The target was the ParB/Sulfiredoxin domain-containing protein from Agathobacter rectalis.

Target sequence: MRGNDEKVVEIEIERLHDFKNHPFKVQADSQMKELQDSISKYGILNPLIVRPRPEGFYEVISGHRRKYAAMELKYTKVLVIK

Starting antibody Fv, numbered sequentially along each chain: VH: QVQLTESGPGLVAPSQSLSITCTVSGFSLTDYGVHWVRQPPGKGLEWLVVIWAYGDTNYNSALKSRLSISKDNSKSQVFLKMNSLQTDDTAMYYCARMSSKAYWGQGTTLTVSS VL: DIELTQSPATLSVTPGDSVSLSCRASQSVSQYLHWYQQKSHESPRLLIKYATRLESGIPSRFSGSGSGTDFTLSINSVETEDFGMYFCQQSNQLPSTFGGGTKLEIK

The two are predicted to dock like this:
């Protein structure tokens, strides 16, 4: 990843897949509820970190809780760093 | 209210080209990918192509040499072209939004016949 | 391409019966498996997304289970409006692929 040339883009949630190896377990707990409330009010302030998968999809490297929260809030796109 | 509506020529002769338009309402093409899927009479569904929100595309490789997809975001229209039509291209053609909630058009029938 | 095999091809039942429909993938599709209903002369209707998540507006008698390669759609107490075709779809990789379908018909 080239820090100086990083771009934040919006990607459809449909294109995001979970990290293959042992992703962190995402739970619907009070912290998740607080995150959902924050996202509902302010949006996602820290982009997810993703990498390309073959053809059309991206793998989430960091931000699985934010992805889960956005899906529960019925978002269609989220900010990512490739 | 989200709607997708396909329109096409209905009947086309073999070896000719098809153009089908998907007109969408209730959402922006800059926010969602739009997929094309076909279904031959009495048979299953075959995914053809997607055009993503940013305009990049992915094609079913079995059909890629004959397909092209484009869109006009300002007109809320997605365009599918297919060349070198044969009788086995006869099918119902659907456009669909497959995001967090799925929306399908009612489909448009293409018959390829002399 | 990922092949999806549905079984049985036809399921004949009486309203009120509970049924399970199977979908098996030729390789893992993780949780990216979706279930559709299609009635004669209609567009597909999404029932279950991501293997287990009920689509809004779909009756709670429908449920989905499984991950990886083996998936099940369950209908608890089949109603007369449930008769029709059922397809699974994988969105783990492109081309997206569909199973051959299970016909649910009245006995």
């Amino acid at each position: 990843m080239r820090g100086n040339d990083e771009k934040v883009v919006e990607i459809e949630i449909e294109r995001l897949h979970d990290f293959k190896n042992h992703p962190f377990k995402v739970q619907a707990d009070s912290q998740m509820k607080e995150l959902q409330d924050s996202i509902s009010k302010y949006g996602i302030l820290n982009p997810l970190i993703v990498r390309p998968r073959p053809e059309g999809f991206y793998e989430v490297i960091s931000g699985h809780r934010r992805k889960y929260a956005a899906m529960e809030l019925k978002y269609t796109k989220v900010l990512v760093i490739k | 209210q989200v709607q997708l509506t396909e329109s096409g020529p209905g009947l086309v002769a073999p070896s000719q080209s098809l153009s089908i338009t998907c007109t969408v309402s209730g959402f922006s093409l800059t926010d969602y990918g739009v997929h094309w899927v076909r279904q031959p009479p009495g048979k299953g569904l075959e995914w053809l192509v997607v055009i993503w929100a940013y305009g990049d595309t992915n094609y079913n490789s079995a059909l890629k040499s004959r397909l092209s997809i484009s869109k006009d975001n300002s007109k809320s229209q997605v365009f599918l072209k297919m060349n070198s039509l044969q009788t086995d291209d006869t099918a119902m053609y659907y456009c669909a939004r497959m995001s967090s909630k799925a929306y399908w058009g009612q489909g448009t029938t293409l018959t390829v016949s002399s | 391409d990922i092949e999806l095999t549905q079984s049985p091809a036809t399921l004949s039942v009486t309203p009120g019966d509970s049924v399970s429909l199977s979908c098996r993938a030729s390789q893992s599709v993780s949780q990216y498996l979706h279930w559709y209903q299609q009635k004669s002369h209609e567009s597909p209707r999404l029932l279950i997304k991501y293997a287990t998540r009920l689509e809004s507006g779909i009756p709670s008698r429908f449920s989905g289970s499984g991950s990886g390669t083996d998936f099940t759609l369950s209908i608890n107490s089949v109603e007369t409006e449930d008769f029709g075709m059922y397809f699974c779809q994988q969105s783990n990789q492109l081309p997206s692929t569909f199973g051959g379908g299970t016909k649910l018909e009245i006995k």

Every structure and every effect on binding here was a computational call on a modelled interface, and none was measured.

In design 1, my prediction was that heavy D31R/H35A/W52L with light Q93L greatly weakened binding relative to the start. No reliable pose emerged. Heavy D31 had formed a salt bridge with target K77, heavy H35 had hydrogen-bonded to target E14, and heavy W52 had rested against target E12, E14 and R15. Arginine probably repelled the lysine while the smaller side chains gave up contact, but the effects could not be separated.

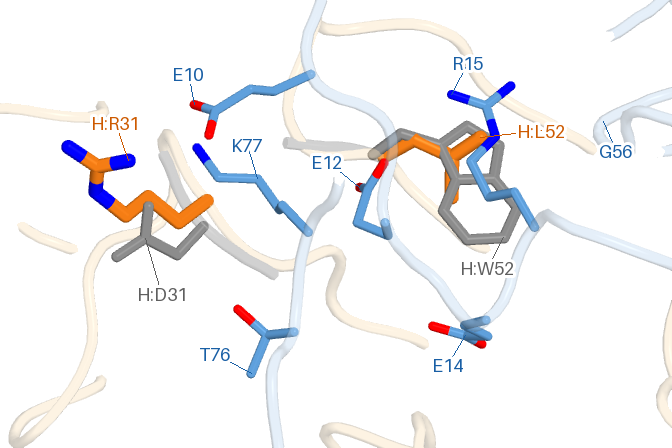
Heavy D31R/W52L laid onto the earlier pose near target E12, E14, R15 and K77, with old side chains gray, new ones orange and target residues blue. Only one of the repeated predictions is pictured each time, with dashes for its possible hydrogen bonds; the text goes by what most predictions agree on, which may be fewer bonds.

Design 2, the heavy Y32N/S100R variant, was predicted to bind better than the start and became the current lead. Heavy position 32 lay against target T76 either way. In CDR-H3, S100 had only grazed target Y75, whereas R100 packed against target K74 and T76 and hydrogen-bonded to the K74 backbone. The arginine's longer reach seemed the likelier cause, though it was not tested alone.

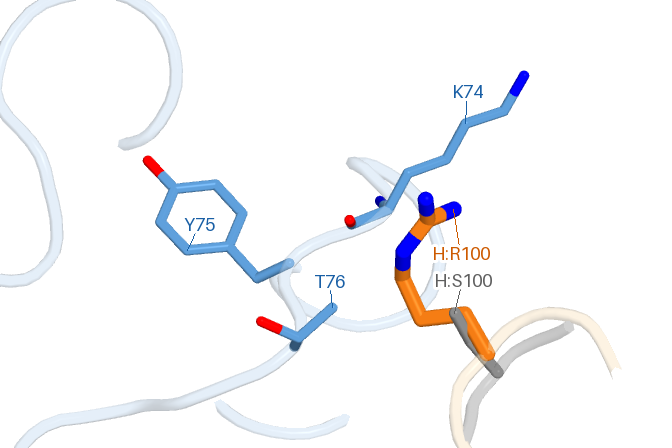
Heavy S100R beside target K74, Y75 and T76.

Assuming the current lead acquired heavy N32H/D56W, as in design 3, the complex was expected to be much less stable. The model could not place the antibody with confidence. Heavy N32 had contacted target T76, and heavy D56 in CDR-H2 had paired with target R15. Trading that salt bridge for a bulky, neutral ring was a plausible cause.

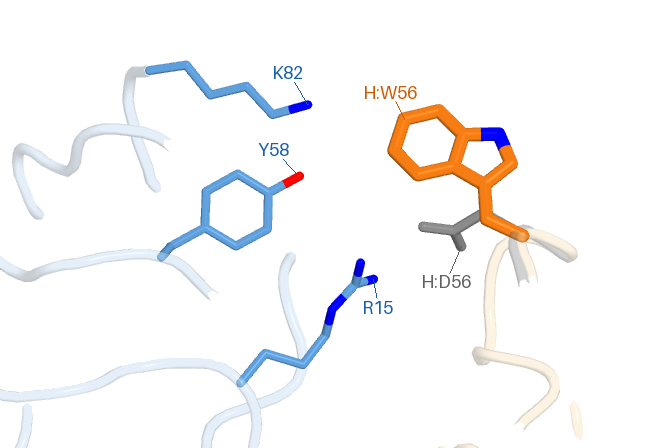
Heavy D56W laid onto the earlier pose, with target R15, Y58 and K82.

For design 4, I predicted that heavy W52Q with light Y32Q sharply weakened binding. The pose became uncertain. Heavy W52 had covered target E12, E14 and R15, while light Y32 had packed against target H17 and hydrogen-bonded to the target D18 backbone. Flexible glutamines probably made poor substitutes for these flat rings.

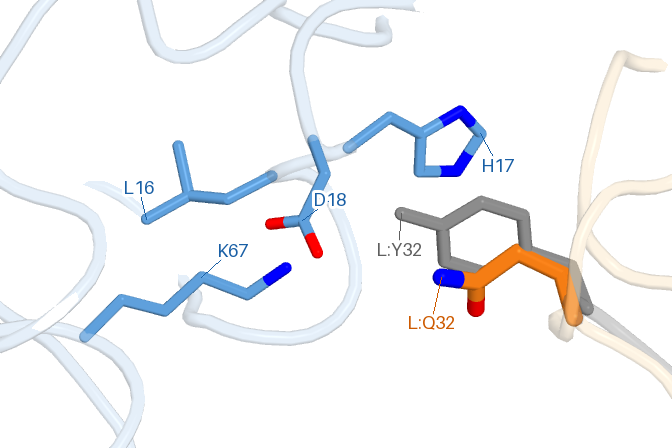
Light Y32Q laid onto the earlier pose near target L16, H17 and D18.

Design 5, carrying heavy D56S/S99A and light S91D/N92R, was modelled as binding far worse than the current lead. It had no dependable pose. The salt bridge from heavy D56 to target R15 was again removed, while heavy S99 had made little contact. Light S91 and N92 had formed backbone hydrogen bonds with target H17 and R53, respectively, and an arginine at light 92 may have been repelled by the latter.

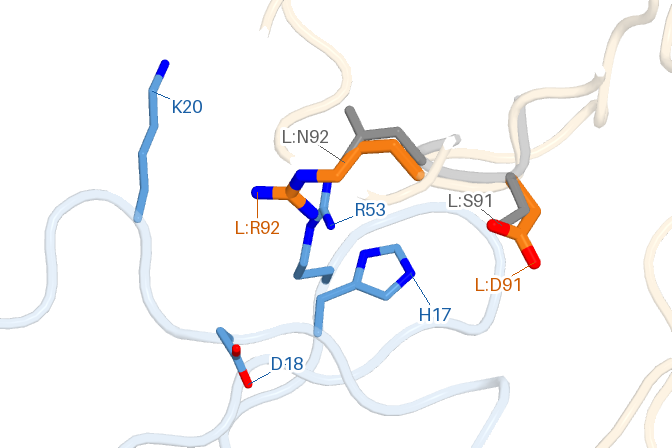
Light S91D/N92R laid onto the earlier pose near target H17 and R53.

With light Y50H/N92I in design 6, the complex was computed to be about as stable as before, and the current lead stayed. Light position 50 lost its packing against target M71. Light I92 only brushed target H17 and F57, without the backbone hydrogen bond to target R53. Meanwhile, heavy Y54 gained packing and a hydrogen bond with target E10. Either the lost contacts mattered little or this gain offset them.

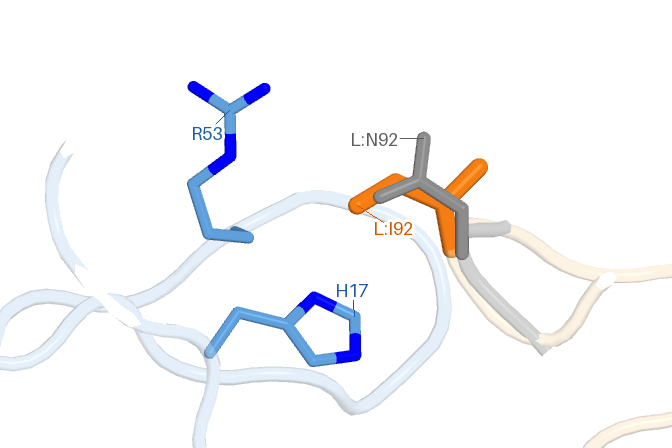
Light N92I beside target H17 and R53.

My prediction for design 7 was that heavy N32Y/N58H/R100S with light N92H weakened binding. Heavy Y32 still met target T76, light H92 kept the backbone bond to target R53, and heavy H58 added packing against target E55. However, heavy S100 made no lasting contact, and heavy D31 lost a backbone bond to target T76. This fitted the idea that heavy R100 had driven the earlier gain.

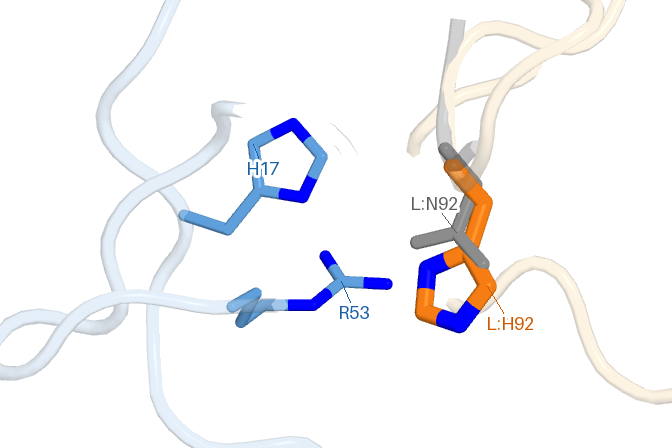
Light N92H beside target H17 and R53.

Design 8, the heavy Y54R and light N92D variant, was expected to bind better, and both replacements entered the current lead. Heavy Y54 had scarcely reached target E12, whereas R54 packed against target V9. Light D92 kept the backbone hydrogen bond to target R53 and added a salt bridge with it. An acid suited that basic neighbour, although either replacement could have supplied the gain.

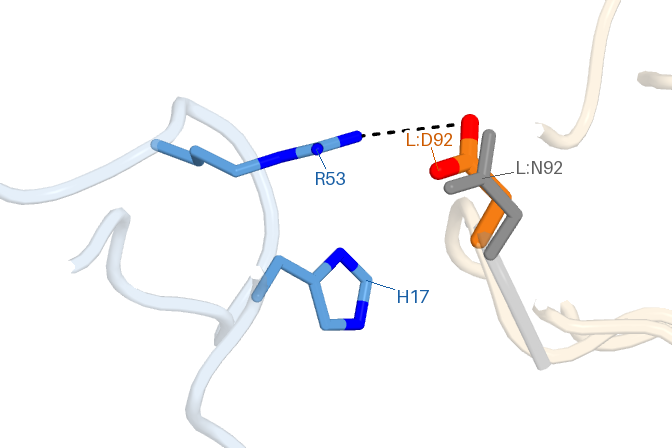
Light N92D beside target H17 and R53.

Assuming heavy W52E and light Y32F were added, as in design 9, the modelled complex was far less stable. No convincing pose was found. Light F32 kept a ring for target H17 but lacked the tyrosine hydroxyl. The harsher change was probably heavy E52, which removed the tryptophan's broad surface and put negative charge beside target E12 and E14.

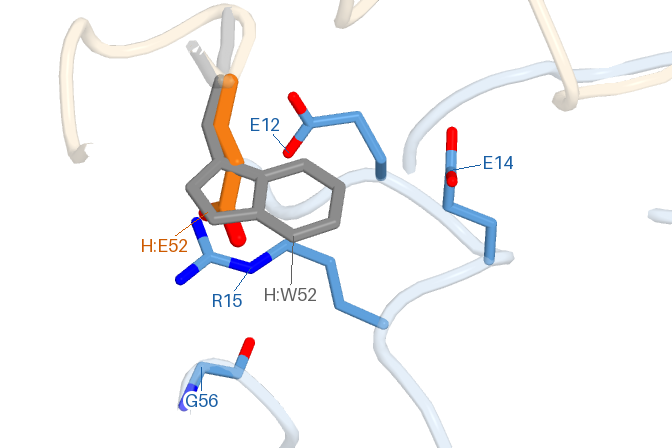
Heavy W52E laid onto the earlier pose near target E12, E14 and R15.

In design 10, I predicted that heavy N58L with light Y32R weakened binding. Heavy L58 packed against target E55. Light R32 still lay against target H17 and hydrogen-bonded to it and to the target E14 and L16 backbones, but sat near the like charge of target K67. Light D92 gained a bond to target H17 while losing its links to target R53, and light S91 lost its backbone bond to H17. The new bonds apparently did not repay this disruption.

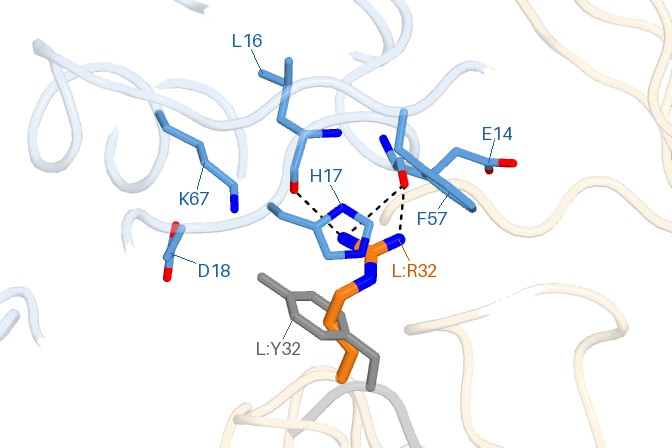
Light Y32R among target E14, L16, H17 and K67.

Design 11, the light S91H/D92E variant, was computed to bind about as well as the current lead and was not kept. Light H91 retained the backbone bond to target H17, hydrogen-bonded to target E14, and packed against target E14 and F57. Light E92 preserved the links to target R53 and added a backbone bond to H17. Light L94 lost a backbone bond to target E55, but the contacts did not fully explain the lack of gain.

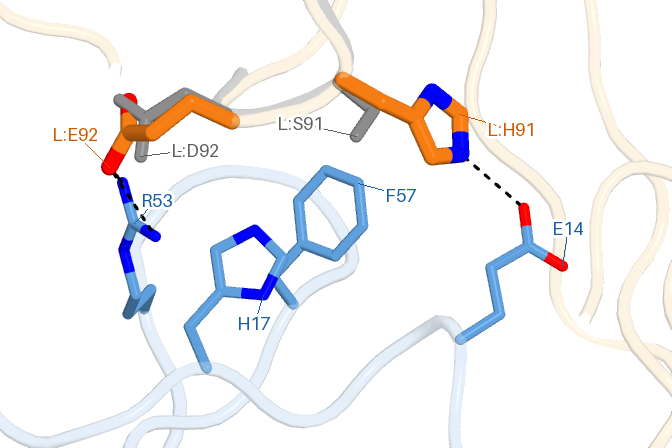
Light S91H/D92E near target E14, H17, R53 and F57.

Given heavy N32Y/R54L and light Y32F/D92S, the complex in design 12 was predicted to be more stable, and this became the current lead. Where heavy R54 had touched target V9, L54 packed along target E10, I11, E12 and K77 and made a backbone hydrogen bond with E12. Leucine plausibly suited the nonpolar parts of these strand residues, though it was not tested alone. Heavy Y32 stayed against target T76, which heavy D31 now packed against too, and a backbone bond from heavy G33 to target E14 replaced the bond from heavy H35. Light F32 kept the packing on target H17 without the bond to target D18, and light S92 kept the backbone bond to target R53 without the salt bridge.

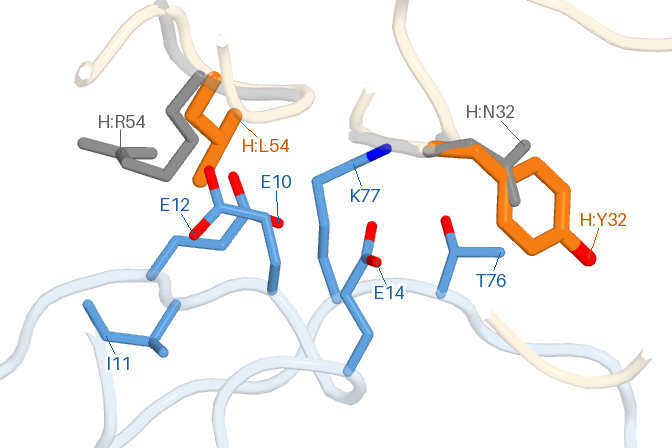
Heavy N32Y/R54L near target E10, I11, E12, T76 and K77, with the old binder laid onto the new pose.

For design 13, my prediction was that heavy Y32V with light L94G greatly weakened binding. Heavy V32 left target T76 and only grazed target E12. Light L94 had packed against target E55 and F57, but glycine hardly reached E55. The antibody shifted, with heavy D31 losing T76 and heavy L54 losing target E10. Both smaller residues probably withdrew support from the pose.

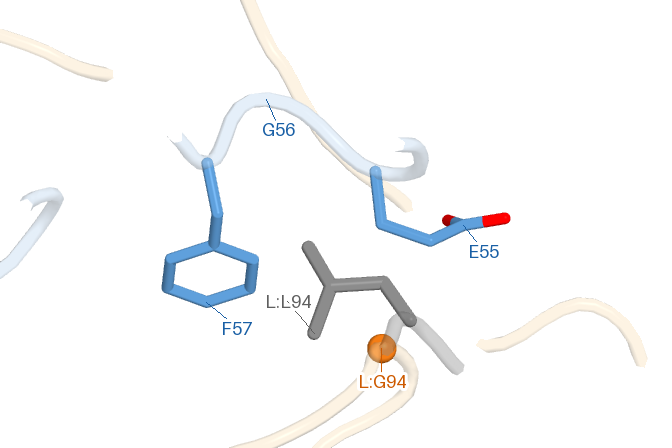
Light L94G beside target E55, G56 and F57.

Design 14, carrying heavy W52L/A53L/R100L and light S92Y, was expected to bind far worse than the current lead. Its placement was unreliable. Heavy W52 had by now also reached target F57, and heavy R100 had hydrogen-bonded to the target M71 and Y75 backbones. Leucine could probably match neither the ring's breadth nor the arginine's bonding. Added bulk at heavy 53, near target E12, or light 92, near target R53, may have contributed.

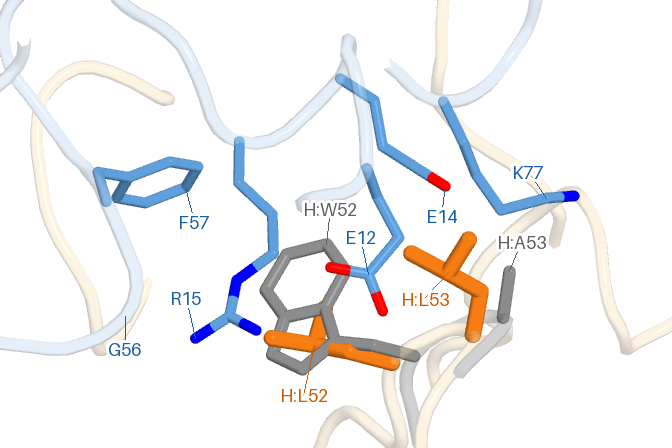
Heavy W52L/A53L laid onto the earlier pose near target E12, E14, R15 and F57.

Assuming the binder acquired heavy L54Y and light F32E, as in design 15, the complex was computed to be much less stable. The pose moved. Heavy Y54 packed against and hydrogen-bonded to target E10 but lost leucine's contacts with target I11, E12 and K77. Light E32 still packed against target H17 and added a hydrogen bond. The new polar bonds seemed a poor exchange for the leucine's fit and the phenylalanine ring.

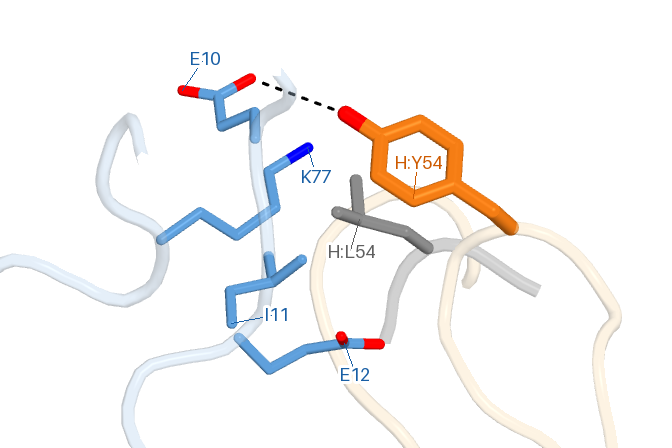
Heavy L54Y near target E10, I11, E12 and K77.

In design 16, I predicted that heavy S99L/R100P with light Q31D/S92H sharply weakened binding. Heavy L99 still packed against target E14, light H92 kept the backbone bond to target R53, and light D31 lost only a glancing contact with target K20. Heavy P100, however, lost the bonds to target M71 and Y75, and the antibody shifted, separating heavy D31 from target T76. Proline, which donates no hydrogen bonds and constrains a loop, was the likeliest cause.

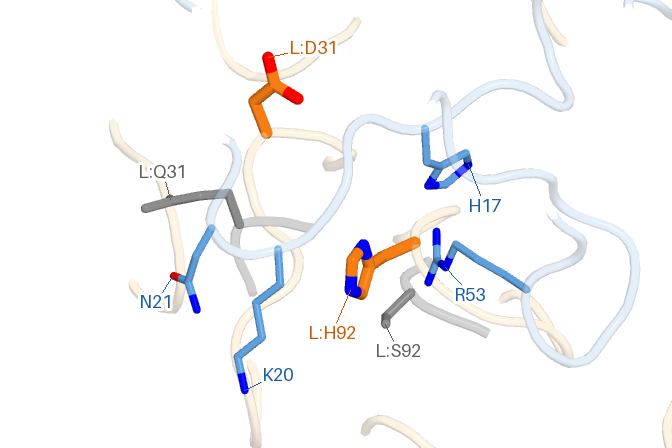
Light Q31D/S92H near target H17, K20, N21 and R53.

Design 17, the heavy W52E and light Q93E variant, was predicted to bind far worse. No trustworthy pose remained. Light Q93 had only skimmed target F57, so suspicion fell mainly on exchanging heavy W52 for an acid beside target E12 and E14.

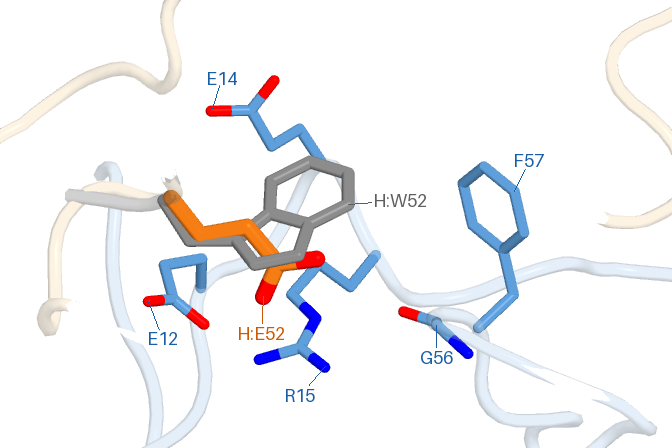
Heavy W52E laid onto the earlier pose near target E12, E14, R15 and F57.

Design 12 was the best overall, with a confidently modelled interface and much better predicted binding than the start. Its net replacements were heavy Y54L/S100R and light Y32F/N92S.

Final sequence: VH: QVQLTESGPGLVAPSQSLSITCTVSGFSLTDYGVHWVRQPPGKGLEWLVVIWALGDTNYNSALKSRLSISKDNSKSQVFLKMNSLQTDDTAMYYCARMSRKAYWGQGTTLTVSS VL: DIELTQSPATLSVTPGDSVSLSCRASQSVSQFLHWYQQKSHESPRLLIKYATRLESGIPSRFSGSGSGTDFTLSINSVETEDFGMYFCQQSSQLPSTFGGGTKLEIK

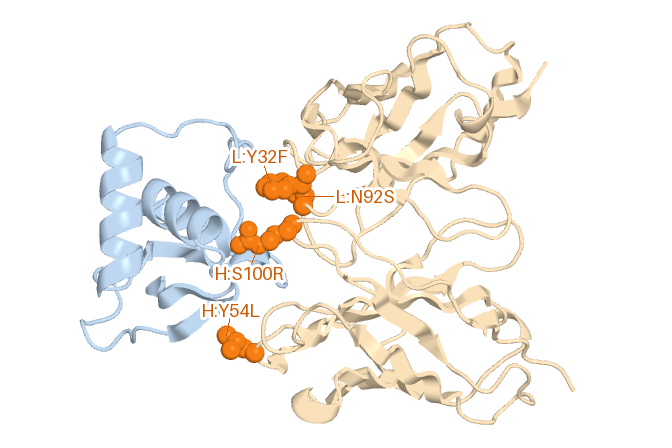
The whole final complex, with the target pale blue, the binder pale orange and side chains that differ from the start as orange spheres.

Taken together, the predictions favored tryptophan at heavy 52, spread over target E12, E14, R15 and F57. Every design replacing it lost a reliable pose, although none changed it alone. They also favored leucine at heavy 54 along target E10 to E12, arginine at heavy 100 reaching the backbone around target M71 to Y75, and aspartates at heavy 31 and 56 facing target K77 and R15. Tyrosine or asparagine served at heavy 32 against target T76. On the light chain, they favored an aromatic ring at 32 against target H17 and leucine at 94 against target E55 and F57, while light 92 accepted several side chains and did not need a salt bridge. They argued against shrinking these packing residues, removing heavy R100 or the paired aspartates, putting charge at light 32, and placing like charges together, especially an acid at heavy 52.